Engineer: The target is a DUF1566 domain-containing protein from Achromobacter, possibly just one domain of it: GGKEFDLIDVEFKDLSSAVTERGEVNGHADWRAPDQEDMMLAYINVPHLFDKDDWYWTNKPYGSCYAWAVDFEGGLVDTWTRRGEFRVRPVRSIIA

The starting binder is a nanobody: DVQLVESGGGLVQPGGSLRLSCAASGRIDSIYATGWFRQAPGKAREFVVAILRRGNTKDAVSLEGRFTISRDNAKNTVYLQINSLRPEDTAVYYCASALRKPAYSVSNPNNYDYWGQGTLVTVSS

Predicted structure:
Amino acid sequence: GGKEFDLIDVEFKDLSSAVTERGEVNGHADWRAPDQEDMMLAYINVPHLFDKDDWYWTNKPYGSCYAWAVDFEGGLVDTWTRRGEFRVRPVRSIIA
Amino acid sequence: DVQLVESGGGLVQPGGSLRLSCAASGRIDSIYATGWFRQAPGKAREFVVAILRRGNTKDAVSLEGRFTISRDNAKNTVYLQINSLRPEDTAVYYCASALRKPAYSVSNPNNYDYWGQGTLVTVSS
């Protein structure tokens, strides 16, 4: 089952639309913005597909001004102000 | 190999605002993050706010959004806007730069390789 590779740089507010506007990628159109569980699974299963020098947005806000992001080099999950771009790796799940 | 010079400190009244500047020179193209810290007499150095090369920011939530960082790349200068000043904001404010992605949170002063001399902000009572 799998998370398939893709990489976008967006502001948190544009996360959903950026994934949607890409449409069909690699023959699939059911890509979504990841939550923390998706990112944990990606870290466990395909860590080599992530740039360790970057932070990655999750789809989870924290209050009105912040959102959660993940750093794979340090294994950090932390809040950042919503303004500014981090990387986003859209995901999808394959139902067996 | 990075020089940082803070300016803009001074005496202000409670409720006022102040903008501090941190001018950078030297190997500035290798800076990963710039942060502001403060130290009141007899206290440990405290994280205020930071900005990454990419422009993302993190602030200390306990400061309730009163401290905002911004950057002017043309001038190689990072700013700290302080609003709604309170007497407990009295401190020496330092800017610092990290040349590479830190192994710890950006709020940890041990991640920072170069530090300015500091600028004093005094909030009258």

How does it sit?

Analyst: All structures and effects here are computed, and none is confirmed by experiment. Numbering runs sequentially along each chain, without an antibody scheme.

The binder's CDR2 lies along the target strand bearing Asp78 to Thr81. Binder Thr57 pairs its backbone with Thr81, Lys58 forms a salt bridge with Asp78, and Leu52 and Asn56 rest against Trp80 and Phe86. Binder Arg54 pairs with target Asp9 and Asp54, while binder Asp59 hydrogen-bonds to Tyr66. From CDR3, Lys101 reaches target Asp71 and Val106 meets Trp80.

Engineer: Tell me whether the T57Y mutant gains or loses affinity.

Analyst: Neither; predicted affinity is about the same, so the starting design stays the incumbent, the best so far. Tyrosine trades threonine's side-chain hydrogen bond to target Thr81 for packing against it. The backbone bonds survive, which may be why the swap matters little.

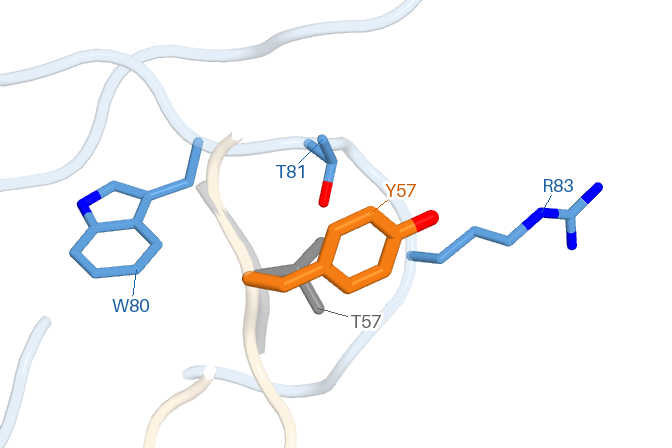
T57Y beside target Trp80, Thr81 and Arg83, with the old side chain gray, the new one orange and target residues blue. Dashes in these pictures mark polar contacts in a single prediction; the discussion ignores those that don't recur across predictions.

Engineer: Assess whether D59E+A103G is likely to gain or lose affinity.

Analyst: It is predicted to gain, and becomes the incumbent. In CDR2, the longer Glu59 keeps aspartate's hydrogen bond and packing with target Tyr66. In CDR3, Gly103 only grazes target Gly74 and Leu76, as alanine does. These contacts don't explain the gain, and neither change can take sole credit.

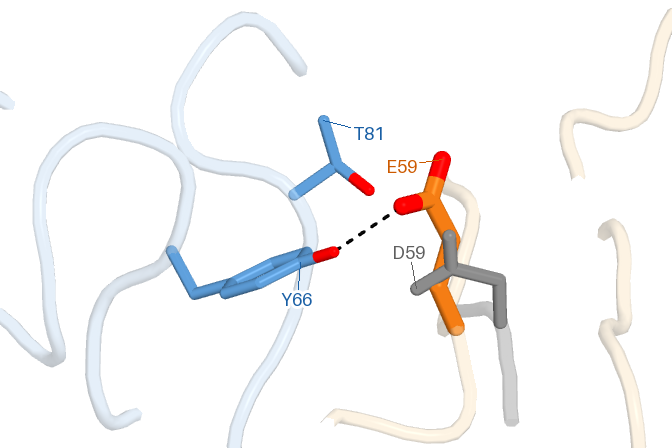
D59E with target Tyr66 and Thr81.

Engineer: Does L52R+K101N reduce the binder's hold?

Analyst: Yes, the predicted hold is greatly reduced, and the mutant has no reliable placement. In the incumbent, Leu52 lies against target Trp80, while Lys101 bridges to Asp71 and Glu73 and bonds to the backbone of Lys52. Putting charge into a hydrophobic contact could hurt, as could removing it from an acidic patch.

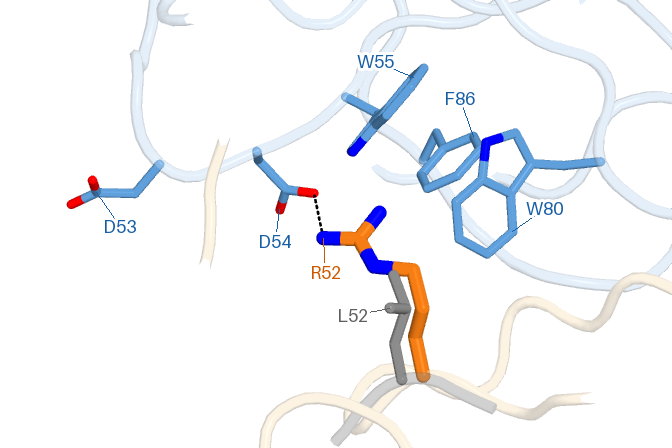
L52R among target Asp53, Asp54, Trp55, Trp80 and Phe86.

Engineer: Characterise the effect of T57P+K58L on binding.

Analyst: Very unfavourable in the prediction, with no dependable binding mode. Proline lacks the backbone amide hydrogen, so it could disrupt the pairing with target Thr81. Leucine can supply neither Lys58's salt bridge to target Asp78 nor its hydrogen bonds to Thr79. Either loss might unseat CDR2.

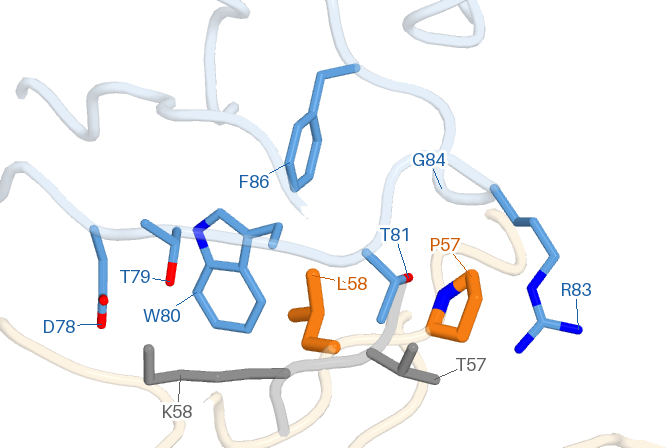
T57P+K58L along target Asp78, Thr79, Trp80 and Thr81.

Engineer: Does the T57N+K101N mutant still hold on as well as the incumbent?

Analyst: No, it is expected to hold far less well, and its position is uncertain. Asparagine at 57 could in principle keep the backbone bonds to target Thr81. At 101 it is too short and neutral to replace lysine's salt bridges. Two poor mutants now share K101N, which casts suspicion on it without isolating it.

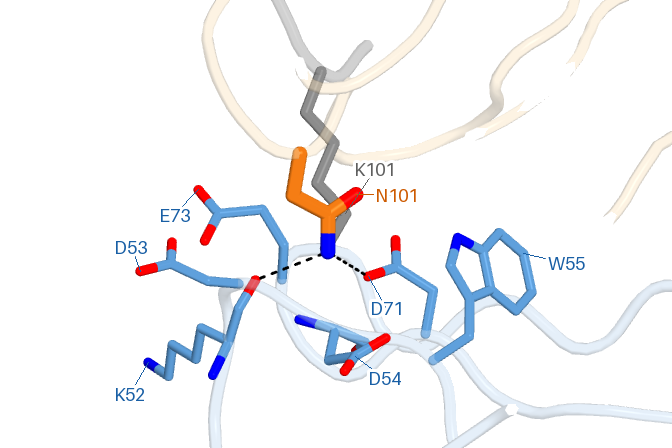
K101N near target Lys52, Asp53, Asp71 and Glu73.

Engineer: If R54V+K58V were adopted, would it be worth keeping?

Analyst: No, predicted binding declines sharply and no convincing complex emerges. In the incumbent, Arg54 packs on target Phe12 and pairs with Asp54, while Lys58 pairs with Asp78 and lies along Trp80. Short, uncharged valines probably leave both acids without partners.

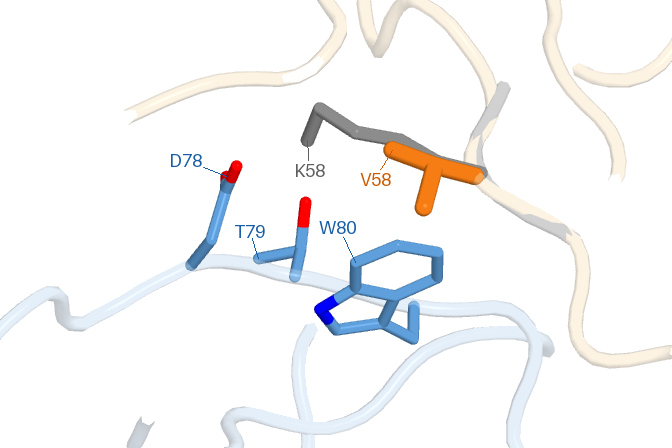
K58V laid onto the earlier design's pose, with target Asp78, Thr79 and Trp80.

Engineer: Tell me whether P102R gains or loses affinity.

Analyst: It gains predicted affinity and becomes the incumbent. Proline at this CDR3 position has no consistent target contact, whereas arginine brushes target Asp71 and Glu73. There is no firm salt bridge, so the benefit may come from general attraction to the acids or from freeing the loop of proline's constraint.

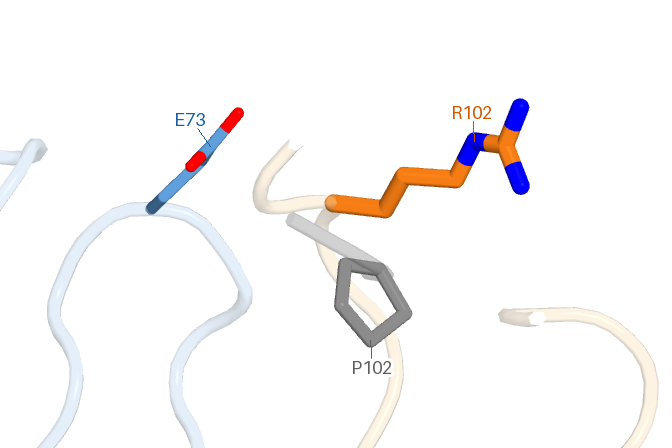
P102R near target Glu73.

Engineer: Assess whether L52I+T57R+A98I is likely to gain or lose.

Analyst: Likely to gain, by the prediction, and all three changes carry forward. Ile52 keeps leucine's packing on target Trp80 but not on Phe86. Arg57 preserves the backbone pairing with Thr81, though it sits near the like-charged target Arg83. Position 98, in CDR3, makes no lasting target contact either way.

Elsewhere, binder Tyr32 in CDR1 gains a hydrogen bond to Trp55, while binder Ser105 loses one to Asp78 and Val106 eases off Trp80. This mixed picture singles out no cause.

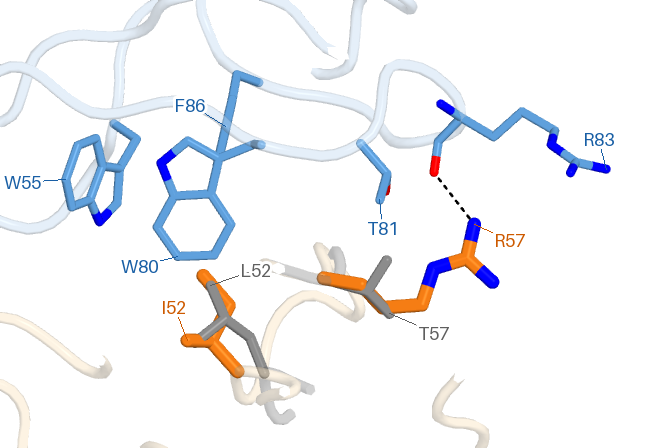
L52I+T57R with target Trp55, Trp80, Thr81, Arg83 and Phe86.

Engineer: Does R57W+K101A+G103A reduce the hold?

Analyst: Yes, the modelled hold falls steeply, leaving no trustworthy pose. Tryptophan adds bulk beside target Thr81, although tyrosine is tolerated there, and Ala103 merely restores the starting residue. The likeliest cost is at 101, where alanine forfeits the salt bridges to target Asp71 and Glu73 and the packing on Asp53.

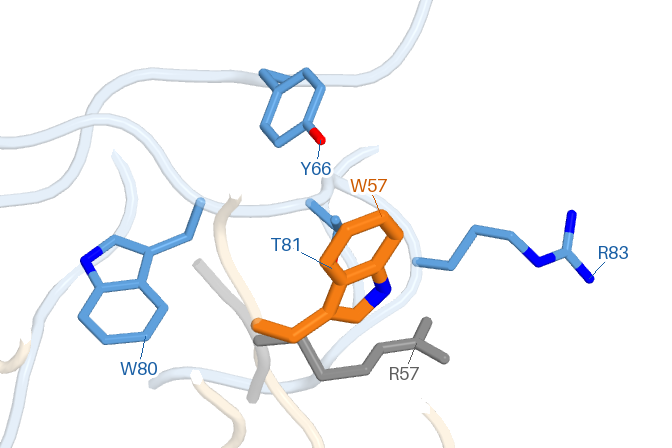
R57W with target Tyr66, Trp80, Thr81 and Arg83.

Engineer: Characterise the effect of I52R+R57N.

Analyst: Strongly unfavourable for predicted binding, and the binder finds no settled position. Arginine replaces a compact hydrophobic contact with target Trp80, while asparagine takes over the position paired with Thr81. Both have appeared in poor mutants already. Lys101 is intact here, so these CDR2 changes together suffice to do the damage.

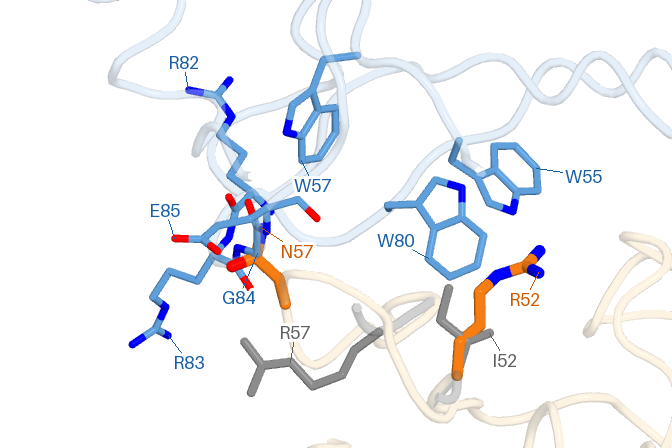
I52R+R57N laid onto the earlier design's pose, near target Trp55, Trp80, Arg83 and Glu85.

Engineer: Does K58F+R102Y+G103Y still hold on as well?

Analyst: No, its expected hold is far weaker, with no credible docking. Phenylalanine might pack on target Trp80, but it cannot reproduce Lys58's bonds to Asp78 and Thr79. The tyrosines put large rings where CDR3 only skims the target around Glu73, so crowding is also possible.

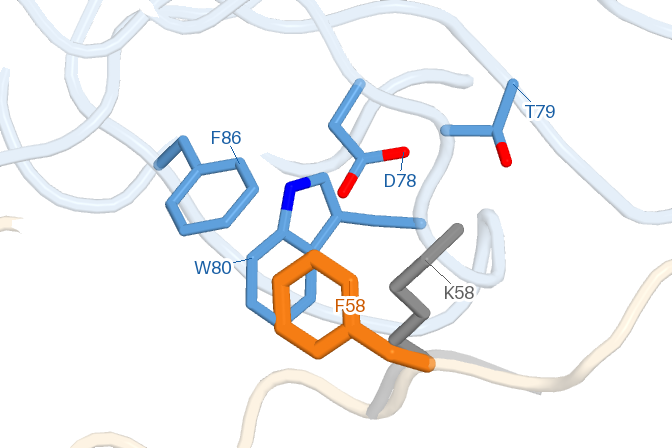
K58F laid onto the earlier design's pose, with target Asp78, Thr79, Trp80 and Phe86.

Engineer: Would S105F+V106I be worth keeping?

Analyst: Yes, predicted binding improves, making this the incumbent. Both positions are in CDR3. Ser105 scarcely reaches target Leu76 and Asp78, whereas phenylalanine packs against both. Isoleucine, one carbon larger than valine, turns a glancing contact with Trp80 into proper packing. The pair plausibly fills spare room over this strand, though their shares are unknown.

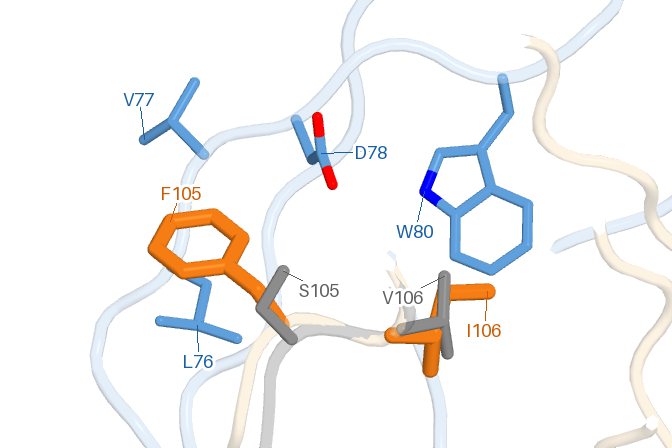
S105F+V106I over target Leu76, Val77, Asp78 and Trp80.

Engineer: Tell me whether N56D+G103R gains or loses affinity.

Analyst: It loses a great deal of predicted affinity, and its placement is unreliable. Asn56 rests on target Trp80 and Phe86 and hydrogen-bonds to the backbone of Glu85. Aspartate has a similar shape, but lacks the amide donor and brings charge against those rings. Arginine at 103 could also crowd the loop near target Gly74.

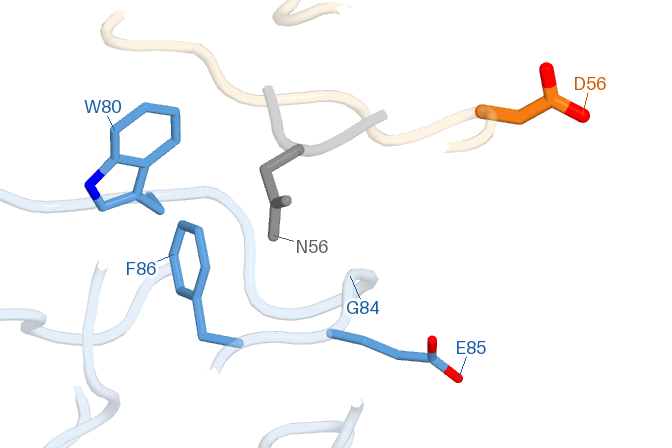
N56D laid onto the earlier design's pose, with target Trp80, Gly84, Glu85 and Phe86.

Engineer: Assess whether I52M+I106Y is likely to gain or lose.

Analyst: Likely to lose heavily; the prediction offers no secure pose. Both binder isoleucines pack on target Trp80. Methionine is longer and more flexible, and tyrosine is much bulkier, which suggests that shape matters around this ring as well as hydrophobicity.

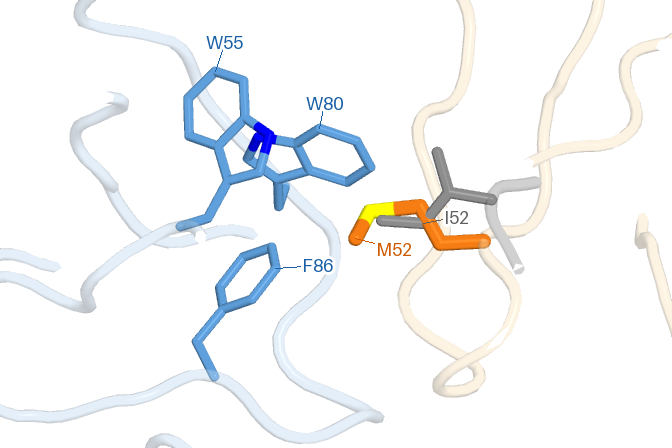
I52M with target Trp55, Trp80 and Phe86.

Engineer: Does R54Y+N56R reduce the hold?

Analyst: Yes, the computed hold is greatly reduced, with no well-defined complex. Tyrosine cannot form Arg54's salt bridges to target Asp9 and Asp54. Arginine at 56 preserves the loop's net charge, but may be too long for asparagine's place against Trp80 and Phe86.

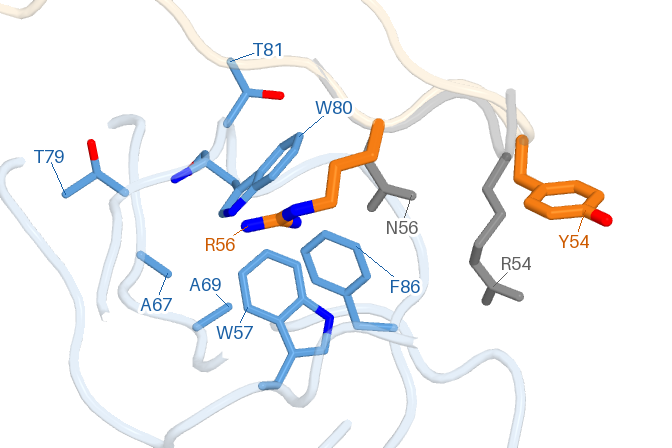
R54Y+N56R laid onto the earlier design's pose, near target Trp57, Thr79, Trp80 and Phe86.

Engineer: Characterise the effect of R54F+G103K+Y104W.

Analyst: Very unfavourable for predicted binding, though here the contacts can still be read. Phe54 has no stable target contact, giving up arginine's bridges to Asp9 and Asp54 and its bond to the Glu85 backbone. Binder Tyr32 also loses its bond to Trp55. In CDR3, Lys103 packs on target Glu73 and Gly74, and Trp104 only grazes Leu76, as tyrosine does. The lost bonds appear to outweigh the new packing.

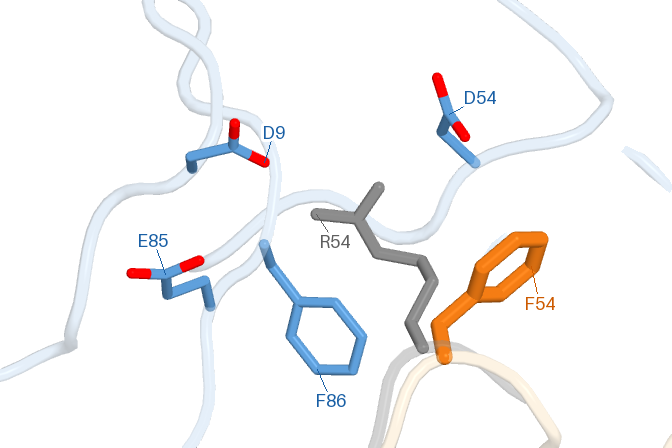
R54F with target Asp9, Asp54, Glu85 and Phe86.

Engineer: Does R102M+G103S still hold on as well?

Analyst: No, it is predicted to hold less well. Methionine brushes target Glu73 as arginine does, but without the charge. Ser103 adds packing on Glu73 and a hydrogen bond to the Gly74 backbone, yet binder Tyr32's bond to Trp55 disappears. The missing charge or a shifted loop might cancel what serine adds.

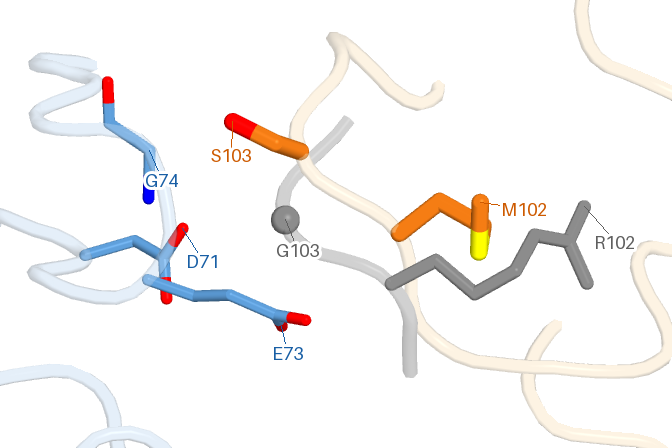
R102M+G103S with target Asp71, Glu73 and Gly74.

Engineer: Would R57L+K101F+G103L be worth keeping?

Analyst: No, modelled binding drops drastically and the pose becomes uncertain. Leu57 could retain the backbone pairing with target Thr81. However, Phe101 and Leu103 bring hydrophobic bulk to the acidic patch around target Asp71 and Glu73, and lysine's salt bridges go with the swap, a plausible source of the loss.

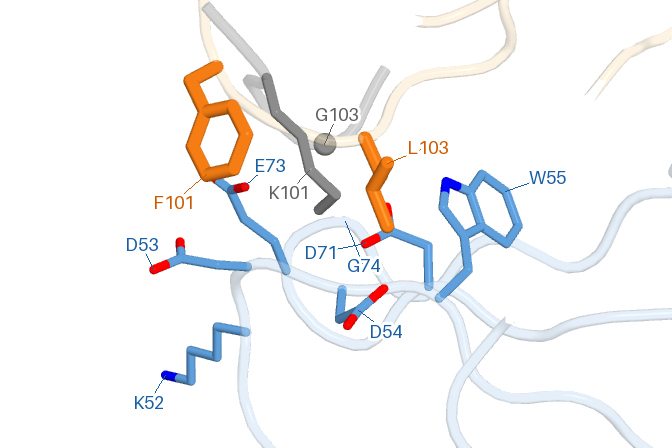
K101F+G103L among target Lys52, Asp53, Asp71, Glu73 and Gly74.

Engineer: Tell me whether R102H gains or loses affinity.

Analyst: Neither; predicted affinity barely moves, and the incumbent stays. Arginine lightly touches target Glu73, and histidine lightly touches both Glu73 and Asp71. Since histidine is usually mostly neutral, a full positive charge seems unnecessary here. The earlier gain may owe something to replacing proline.

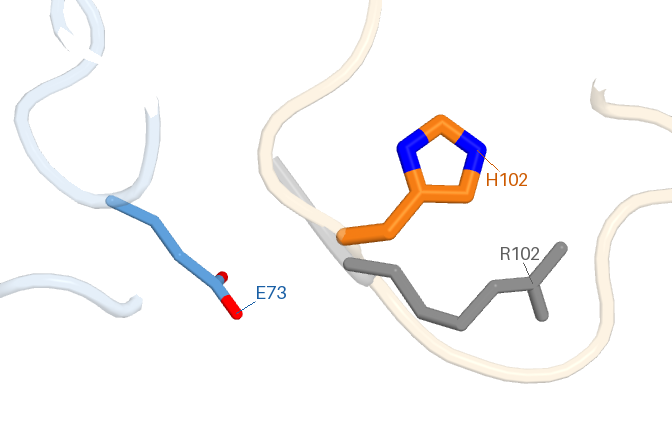
R102H near target Glu73.

Engineer: Which design is best overall?

Analyst: The incumbent, which carries L52I+T57R+D59E+A98I+P102R+A103G+S105F+V106I. It has a confidently modelled interface and is predicted to bind far better than the start. Its sequence is: DVQLVESGGGLVQPGGSLRLSCAASGRIDSIYATGWFRQAPGKAREFVVAIIRRGNRKEAVSLEGRFTISRDNAKNTVYLQINSLRPEDTAVYYCASILRKRGYFISNPNNYDYWGQGTLVTVSS

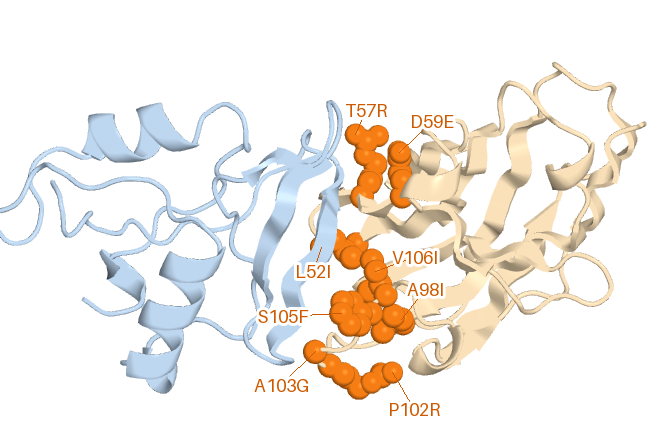
The whole final complex, with the target pale blue, the binder pale orange and side chains that differ from the start as orange spheres.

Engineer: What does this target want from a binder?

Analyst: The predictions favor positive side chains facing its acids: binder Arg54 for Asp9 and Asp54, Lys58 for Asp78, and Lys101 for Asp71 and Glu73. Every mutant replacing one of these fares far worse, though always alongside other changes.

Around target Trp80, they favor well-fitted packing: leucine or isoleucine at binder position 52, neutral Asn56, and Ile106 together with Phe105 against Leu76 and Asp78. Position 57 pairs its backbone with target Thr81 and accommodates threonine, tyrosine or arginine, but that does not mean any residue will do. Binder Tyr32 bonds to target Trp55, while Glu59 and framework Val61 cover Tyr66. Arginine or histidine suits position 102, and glycine is the best-supported choice at 103.

They argue against removing the three anchoring charges, putting charge at 52 or 56, and placing proline in the paired backbone. Bulk at 103 and an aromatic ring at 106 also look risky, though those warnings rest on combined changes too.